The target is an ASCH domain-containing protein from the TACK group of archaea: MAGRKPLNFSKEYKQKILSGEKRSTIRLRTSLKLGEIVEVNVGGEKIGTAQIVKVERKRLEQLTDNDARQDGFRNVKELLRALRKHYGKLPRNAEVYILGFKFKAKGRRRKKG

The starting binder is a 75-residue minibinder: SAEEIKELMEEVENQMRMVRQEMEEVMASLAYARAAKGNAAEIAKLKADLAMLKYFYNYLRSQLEYLRREYRRAQ

In silico complex, binder last:
Amino acid sequence: MAGRKPLNFSKEYKQKILSGEKRSTIRLRTSLKLGEIVEVNVGGEKIGTAQIVKVERKRLEQLTDNDARQDGFRNVKELLRALRKHYGKLPRNAEVYILGFKFKAKGRRRKKG
Amino acid sequence: SAEEIKELMEEVENQMRMVRQEMEEVMASLAYARAAKGNAAEIAKLKADLAMLKYFYNYLRSQLEYLRREYRRAQ
Repeated sequence: MAGRKPLNFSKEYKQKILSGEKRSTIRLRTSLKLGEIVEVNVGGEKIGTAQIVKVERKRLEQLTDNDARQDGFRNVKELLRALRKHYGKLPRNAEVYILGFKFKAKGRRRKKG
Repeated sequence: SAEEIKELMEEVENQMRMVRQEMEEVMASLAYARAAKGNAAEIAKLKADLAMLKYFYNYLRSQLEYLRREYRRAQ
């Protein structure tokens, strides 16, 4: 298949994605739609694909503990701390997009020859 | 204090890296949409998203430059 749109992650999230602990990500903007298949890159390395299964627009103040757990954090306080580290101090009414995804690791078979 | 300014500089640098990662994601999506002859509305939205992220990145860069000057004064 021709190339796919990417979904890129910092390298520290690799194990959480591989384990299924992280099943969503937060972006300031997105063009991704429900059902879309994307390439998953972590630290610049393609590790598989994902199907988008949730696209939610929320204000930061509306994030919940459940949102945080799906994103790979214990609770919303930890999620908000991570978001502040990544984007700085955002207004409480700032809107973000929650992209829920089902990850599929490469079942890569190397060609022999 | 100089120590506090240095900590703020490191925070802004990290934020710039995260915004840049998101910009690269959008730029790749835009390239894909163009190659796949995606519709004009999708391309326009991707361009607008990229423009917003570039604006945010430039804001962070300006903040970093300001902090660098303050750091030099505090030493």

The site combined the target's N-terminal stretch (G3 to S10), a strand and loop (R27 to S31), and the end of a helix (K85 to G88). It was rich in basic side chains and exposed backbone. The binder's first helix ran across all three parts, with its second helix alongside.

Nothing was measured in a lab, so every structure and effect here is a model's prediction. Each design was compared with the baseline, the best sequence up to that point, which at first was the starting binder.

## Design 1: positions 19, 42 and 45

V19->T, E42->S and K45->E together gave a large predicted loss, and the model could not place the binder reliably. V19 had rested on target Y87, E42 had formed a salt bridge with target K5, and K45 had hydrogen-bonded to the backbone of target T30. Serine lacks the charge for that bridge and glutamate cannot donate that bond, but the effects could not be separated.

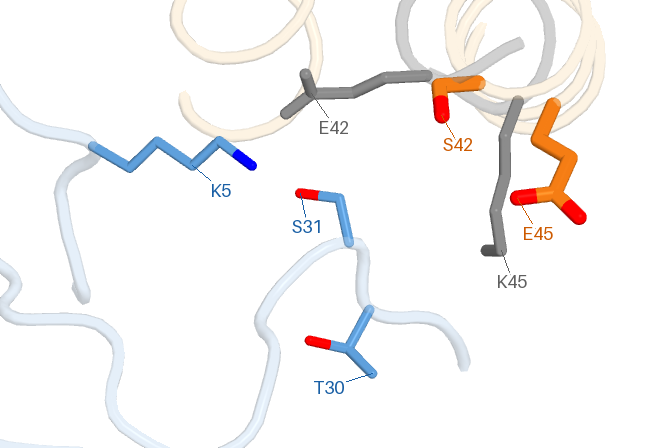
K45->E and E42->S near target K5, T30 and S31, with old side chains gray, new ones orange and target residues blue. The close-ups each come from a single predicted structure, whose polar contacts are dashed; the text goes by what most predictions agree on, which may be fewer bonds.

## Design 2: positions 18 and 56

With M18->Q and F56->R, the binder was far less likely to bind, by the model. M18 had lain against target H86, and F56 against target L28 and Y87. Both changes replaced hydrophobic side chains with polar ones, though no dependable pose emerged to show which mattered.

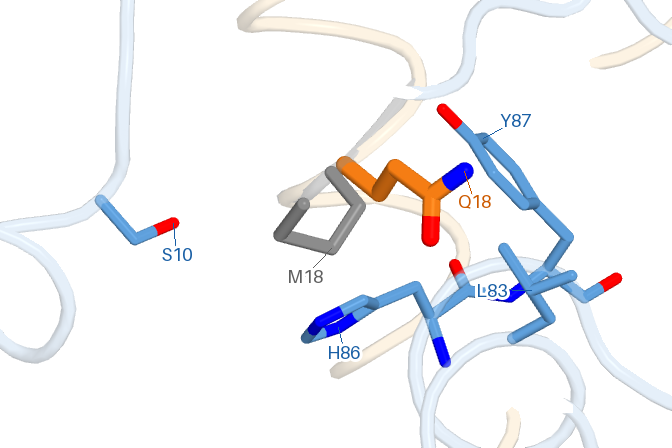
M18->Q laid onto the earlier pose, with target S10, L83, H86 and Y87.

## Design 3: position 25

E25->D made the modelled interaction much weaker. E25 had packed along target P6, L7 and N8, hydrogen-bonded to the N8 backbone and paired with target R27. D25 only grazed target S31, and binder Q21 lost its bond to N8 too. Aspartate keeps the charge but is one carbon shorter, so reach was probably essential.

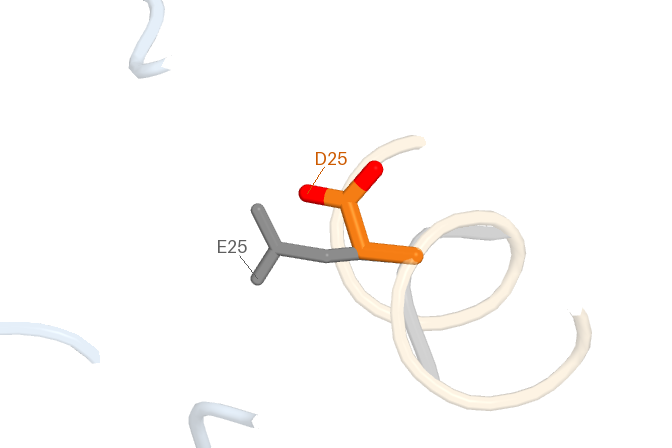
E25->D with the old binder laid onto the new pose, where no target residue is close enough to be drawn.

## Design 4: positions 18, 21 and 32

A large predicted loss followed M18->Q, Q21->F and Y32->M. Besides the M18 contact with target H86, this disturbed Q21, which had bonded to the backbone of target N8 and S10, and Y32, which had covered target G3 to K5. Phenylalanine cannot make glutamine's hydrogen bonds, but the pose was too uncertain to single it out.

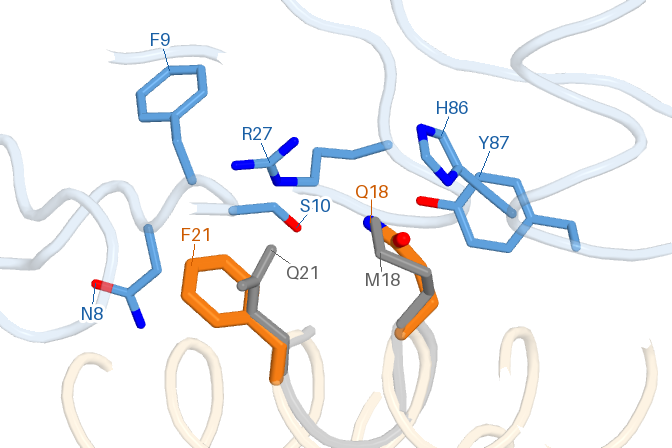
Q21->F and M18->Q laid onto the earlier pose, with target N8, F9, S10, R27, H86 and Y87.

## Design 5: position 21

Q21->T alone left the binder much less likely to bind, by the model, and without a trustworthy pose. Q21 had packed against target N8 and F9 as well as bonding to the backbone there. Threonine is short and branches right beside the helix, so it may have been unable to fill that space.

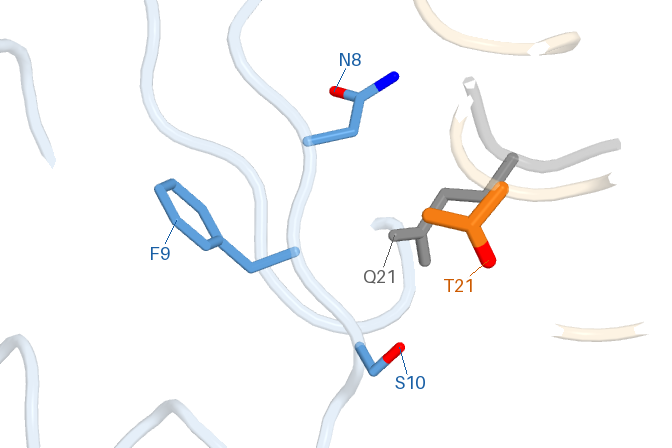
Q21->T beside target N8, F9 and S10.

## Design 6: position 22

The modelled interaction got far weaker with E22->V. E22 had tied two parts of the site together, lying against target R27 and hydrogen-bonding to both the L28 and R29 backbone and Y87. V22 hardly reached R27, R29 or Y87. A short nonpolar side chain seems a poor match for this cluster of hydrogen-bond donors.

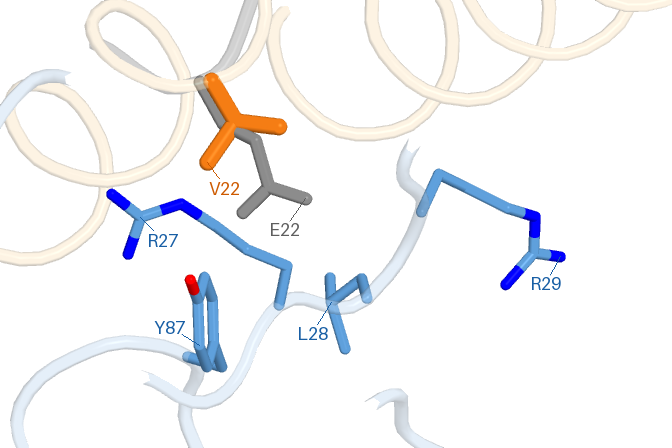
E22->V among target R27, L28, R29 and Y87.

## Design 7: position 15

Q15->M produced a predicted loss. Methionine packed on target H86, Y87 and G88 just as glutamine had, while binder E22 gained packing on Y87 and binder Y32 slipped off target R4. A polar tip might suit the end of the target's helix better, but the contacts offered no clear explanation.

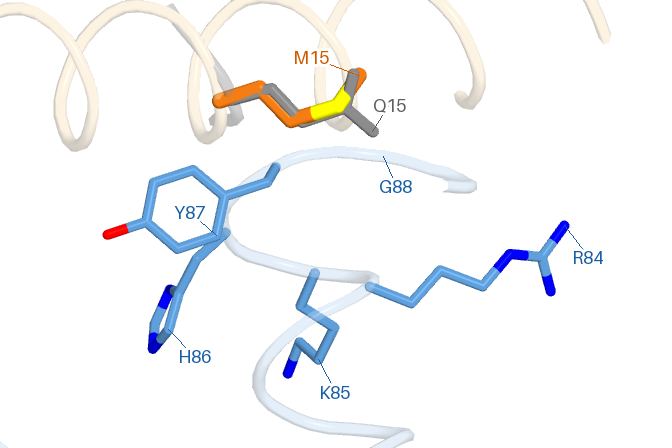
Q15->M next to target R84, K85, H86, Y87 and G88.

## Design 8: positions 25 and 29

E25->R with S29->P weakened the modelled interaction drastically, leaving no reliable pose. Arginine put a positive charge where E25 had paired with target R27. Proline, replacing a serine that touched target K5, tends to kink a helix. Either could have been enough.

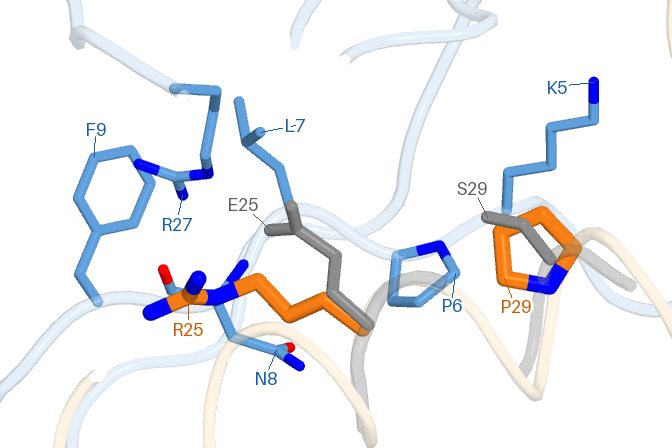
E25->R and S29->P laid onto the earlier pose, with target K5, P6, L7, N8, F9 and R27.

## Design 9: positions 22 and 32

For E22->Q plus Y32->E, the predicted loss was large. Q22 kept its hydrogen bonds to target L28 and Y87 but lost the one to the R29 backbone. E32 only brushed target K5, where tyrosine had covered G3 to K5. Both the missing charge at 22 and the lost packing at 32 were plausible causes.

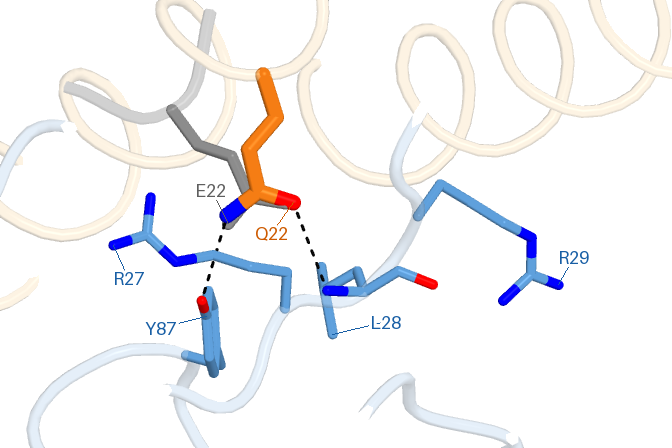
E22->Q with target R27, L28, R29 and Y87.

## Design 10: positions 15, 21 and 49

Combining Q15->T, Q21->N and D49->W made the binder far less likely to bind, by the model. The glutamines facing target H86 to G88 and N8 to S10 were both shortened, and a bulky ring replaced the acid beside target R29. With no convincing placement of the binder, the cause stayed open.

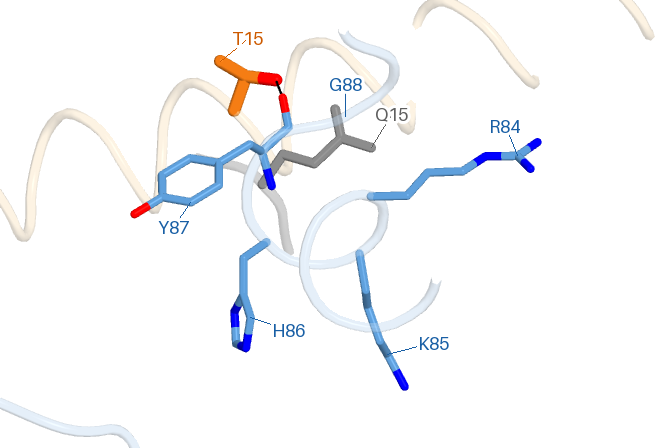
Q15->T near target R84, K85, H86, Y87 and G88.

## Design 11: position 29

S29->K brought a steep predicted loss, and the model settled on no clear pose. The small serine had sat directly against target K5. Lysine added both bulk and a like charge there, so crowding or repulsion was a reasonable explanation.

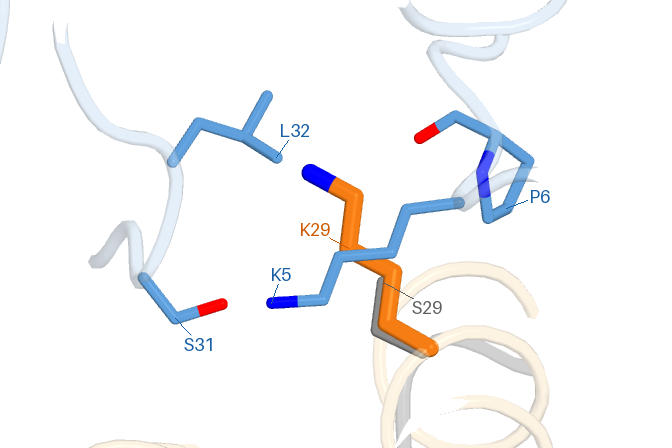
S29->K laid onto the earlier pose, with target K5, P6, S31 and L32.

## Design 12: positions 18 and 32

M18->Q and Y32->I left the modelled interaction about the same, and neither was kept. Q18 packed on and hydrogen-bonded to target H86 and Y87, where methionine had only touched H86. I32 still covered target G3 to K5, so that contact did not require a ring. A gain at one position could have masked a loss at the other.

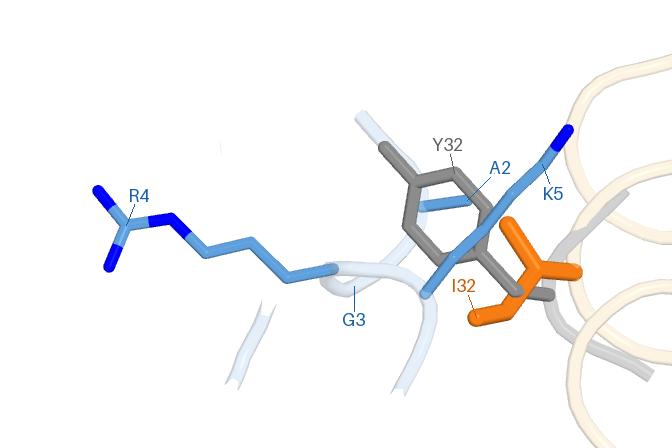
Y32->I against target A2, G3, R4 and K5.

## Design 13: positions 11 and 18

E11->A with M18->Q gave a predicted gain, and this became the baseline. Position 11 had no lasting target contact before or after. Q18 hydrogen-bonded to target H86 and extended its packing to Y87, which binder E22 now packed against too. An amide pairing with histidine was the visible explanation, though alanine may have helped by favoring the helix.

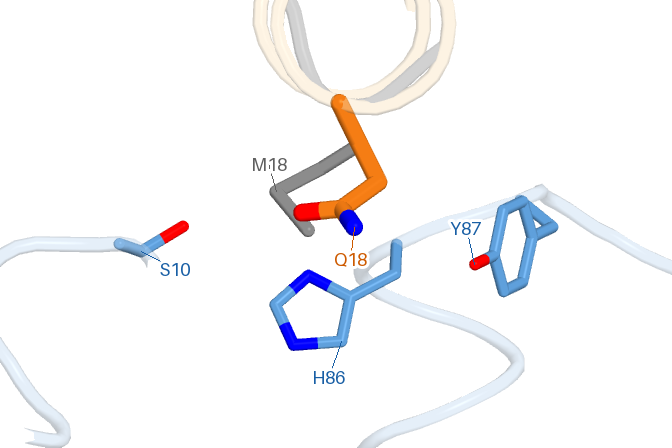
M18->Q beside target S10, H86 and Y87.

## Design 14: positions 14 and 49

After N14->D and D49->L, the modelled interaction was much weaker. N14 had hydrogen-bonded to the backbone of target K85, which D14 scarcely touched; aspartate has no side-chain donor to offer a carbonyl. L49 packed on target L28 and R29 but gave up the salt bridge that D49 made with R29 in this baseline. Either lost interaction could have contributed.

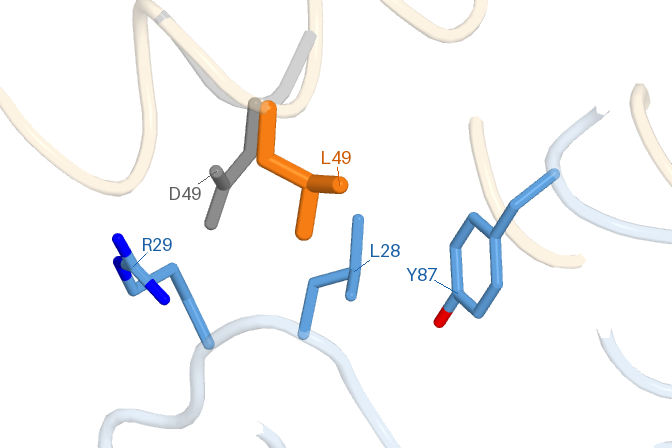
D49->L with the old binder laid onto the new pose, near target L28, R29 and Y87.

## Design 15: position 18

Q18->F made the binder less likely to bind, by the model. The ring still packed on target H86 and Y87, but the hydrogen bond to H86 disappeared, and neighboring binder Q15 lost its contacts with H86 to G88. This suggested that a flexible polar side chain fitted better than a rigid hydrophobic one.

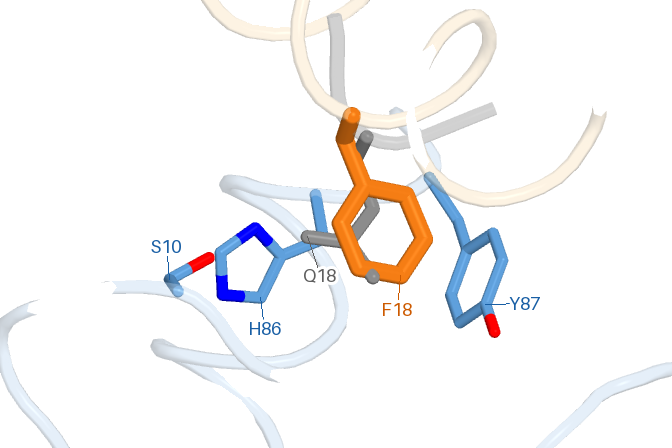
Q18->F facing target S10, H86 and Y87.

## Design 16: position 21

Q21->L made the modelled interaction stronger and was carried into the baseline. Glutamine's bond to the target N8 backbone gave way to one between L21's own backbone and N8, and leucine packed on target S10. Binder E22 also picked up a salt bridge with target R29. Since threonine had fared badly here, enough bulk and a good fit in the helix probably mattered more than polarity.

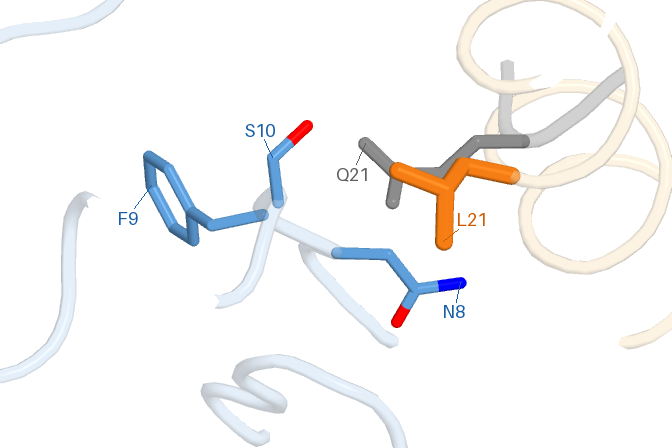
Q21->L alongside target N8, F9 and S10.

## Design 17: position 28

The predicted loss from A28->V was large. Both residues packed on target P6, and the other contacts only shuffled, with binder E22 losing its bridge to target R29. That hardly explained the size of the drop. Valine may have been too bulky for the close approach to P6, or less comfortable in the helix.

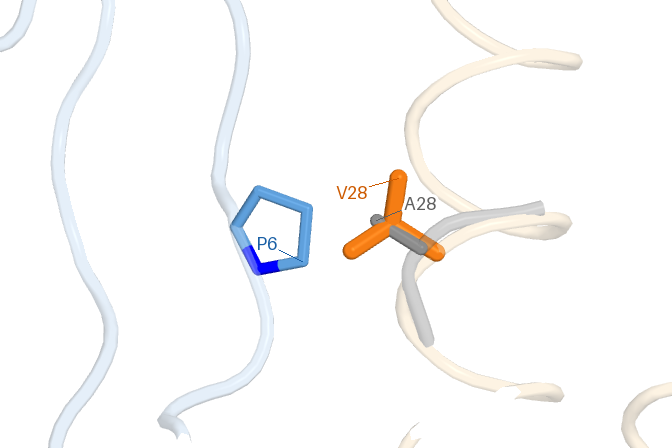
A28->V against target P6.

## Design 18: positions 32 and 34

With Y32->M and R34->K, the modelled interaction got weaker. M32 covered target G3 to K5 as tyrosine had, and position 34 stayed out of regular contact with the target. Binder E22 again lost its bridge to target R29, but nothing at the changed positions accounted for the result.

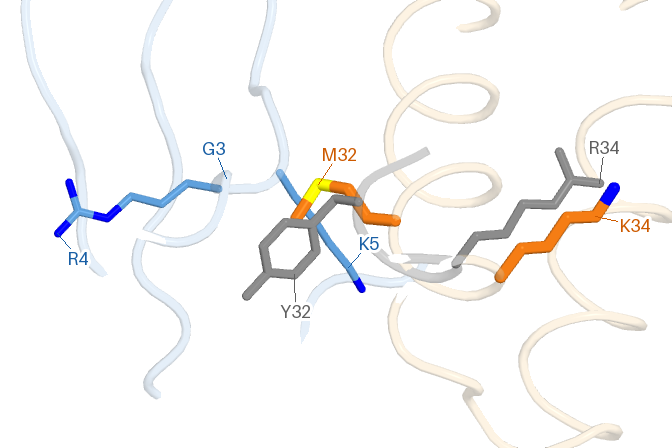
Y32->M and R34->K, with target G3, R4 and K5.

## Design 19: positions 5, 32 and 56

I5->V, Y32->M and F56->R made the binder more likely to bind, by the model, and all were kept. Position 5 lay outside the interface, and M32 preserved the packing on target G3 to K5. F56 had no consistent target contact by this stage, whereas R56 hydrogen-bonded to the backbone of target Y87. Binder D49 took over the salt bridge to target R29 from E22.

The arginine's new bond was a plausible source of the gain, but it was not isolated. F56->R had also been part of the large predicted loss in design 2, so its effect may depend on the surrounding sequence.

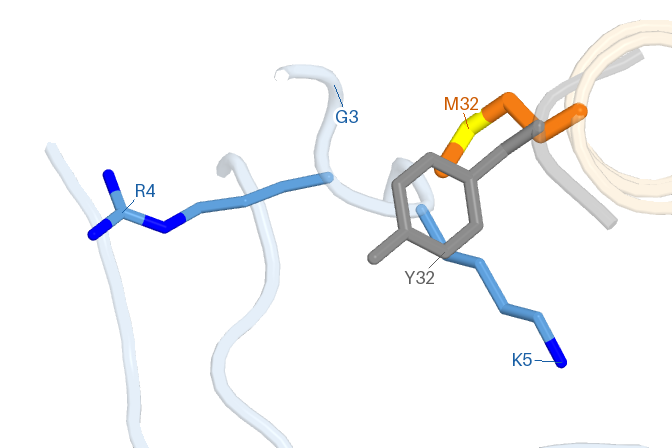
Y32->M over target G3, R4 and K5.

## The resulting binder

Design 19 was the best overall: SAEEVKELMEAVENQMRQVRLEMEEVMASLAMARAAKGNAAEIAKLKADLAMLKYRYNYLRSQLEYLRREYRRAQ

It carried I5->V, E11->A, M18->Q, Q21->L, Y32->M and F56->R. By the model, it was far more likely to bind than the starting sequence, and its interface was predicted with confidence.

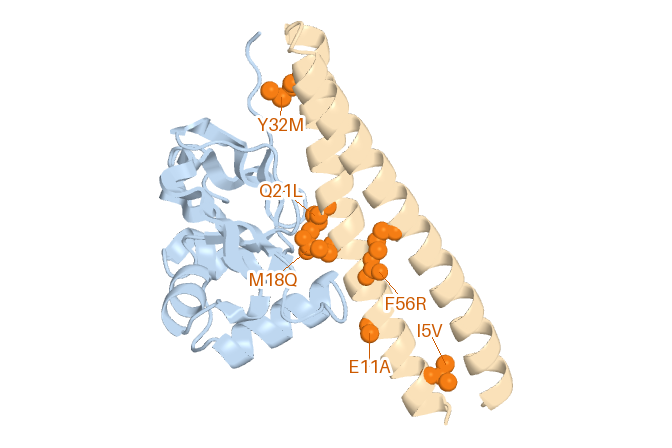
The whole final complex, with the target pale blue, the binder pale orange and the side chains that differ from the start as orange spheres.

## What this target wants

The predictions favored a helix with two glutamates at its center. Binder E25 reached the target's N8 backbone and R27, while E22 bonded to target Y87. Shortening the first to aspartate or replacing the second with valine caused a large predicted loss.

Along the target's N-terminal stretch, the model preferred leucine at binder position 21, against N8 to S10, and small residues at 28 and 29, against P6 and K5. Position 32 covered target G3 to K5 with tyrosine, isoleucine or methionine. The choices to avoid were threonine at 21, valine at 28, lysine at 29 and possibly glutamate at 32.

Around target K85 to G88, the predictions favored polar side chains that could also pack: glutamine over methionine at binder position 15, and over phenylalanine at 18. N14 and R56 suited this region too, as did E42, K45 and D49 opposite target K5, T30 and R29. Those five were only changed in combinations, so the case for each is less certain.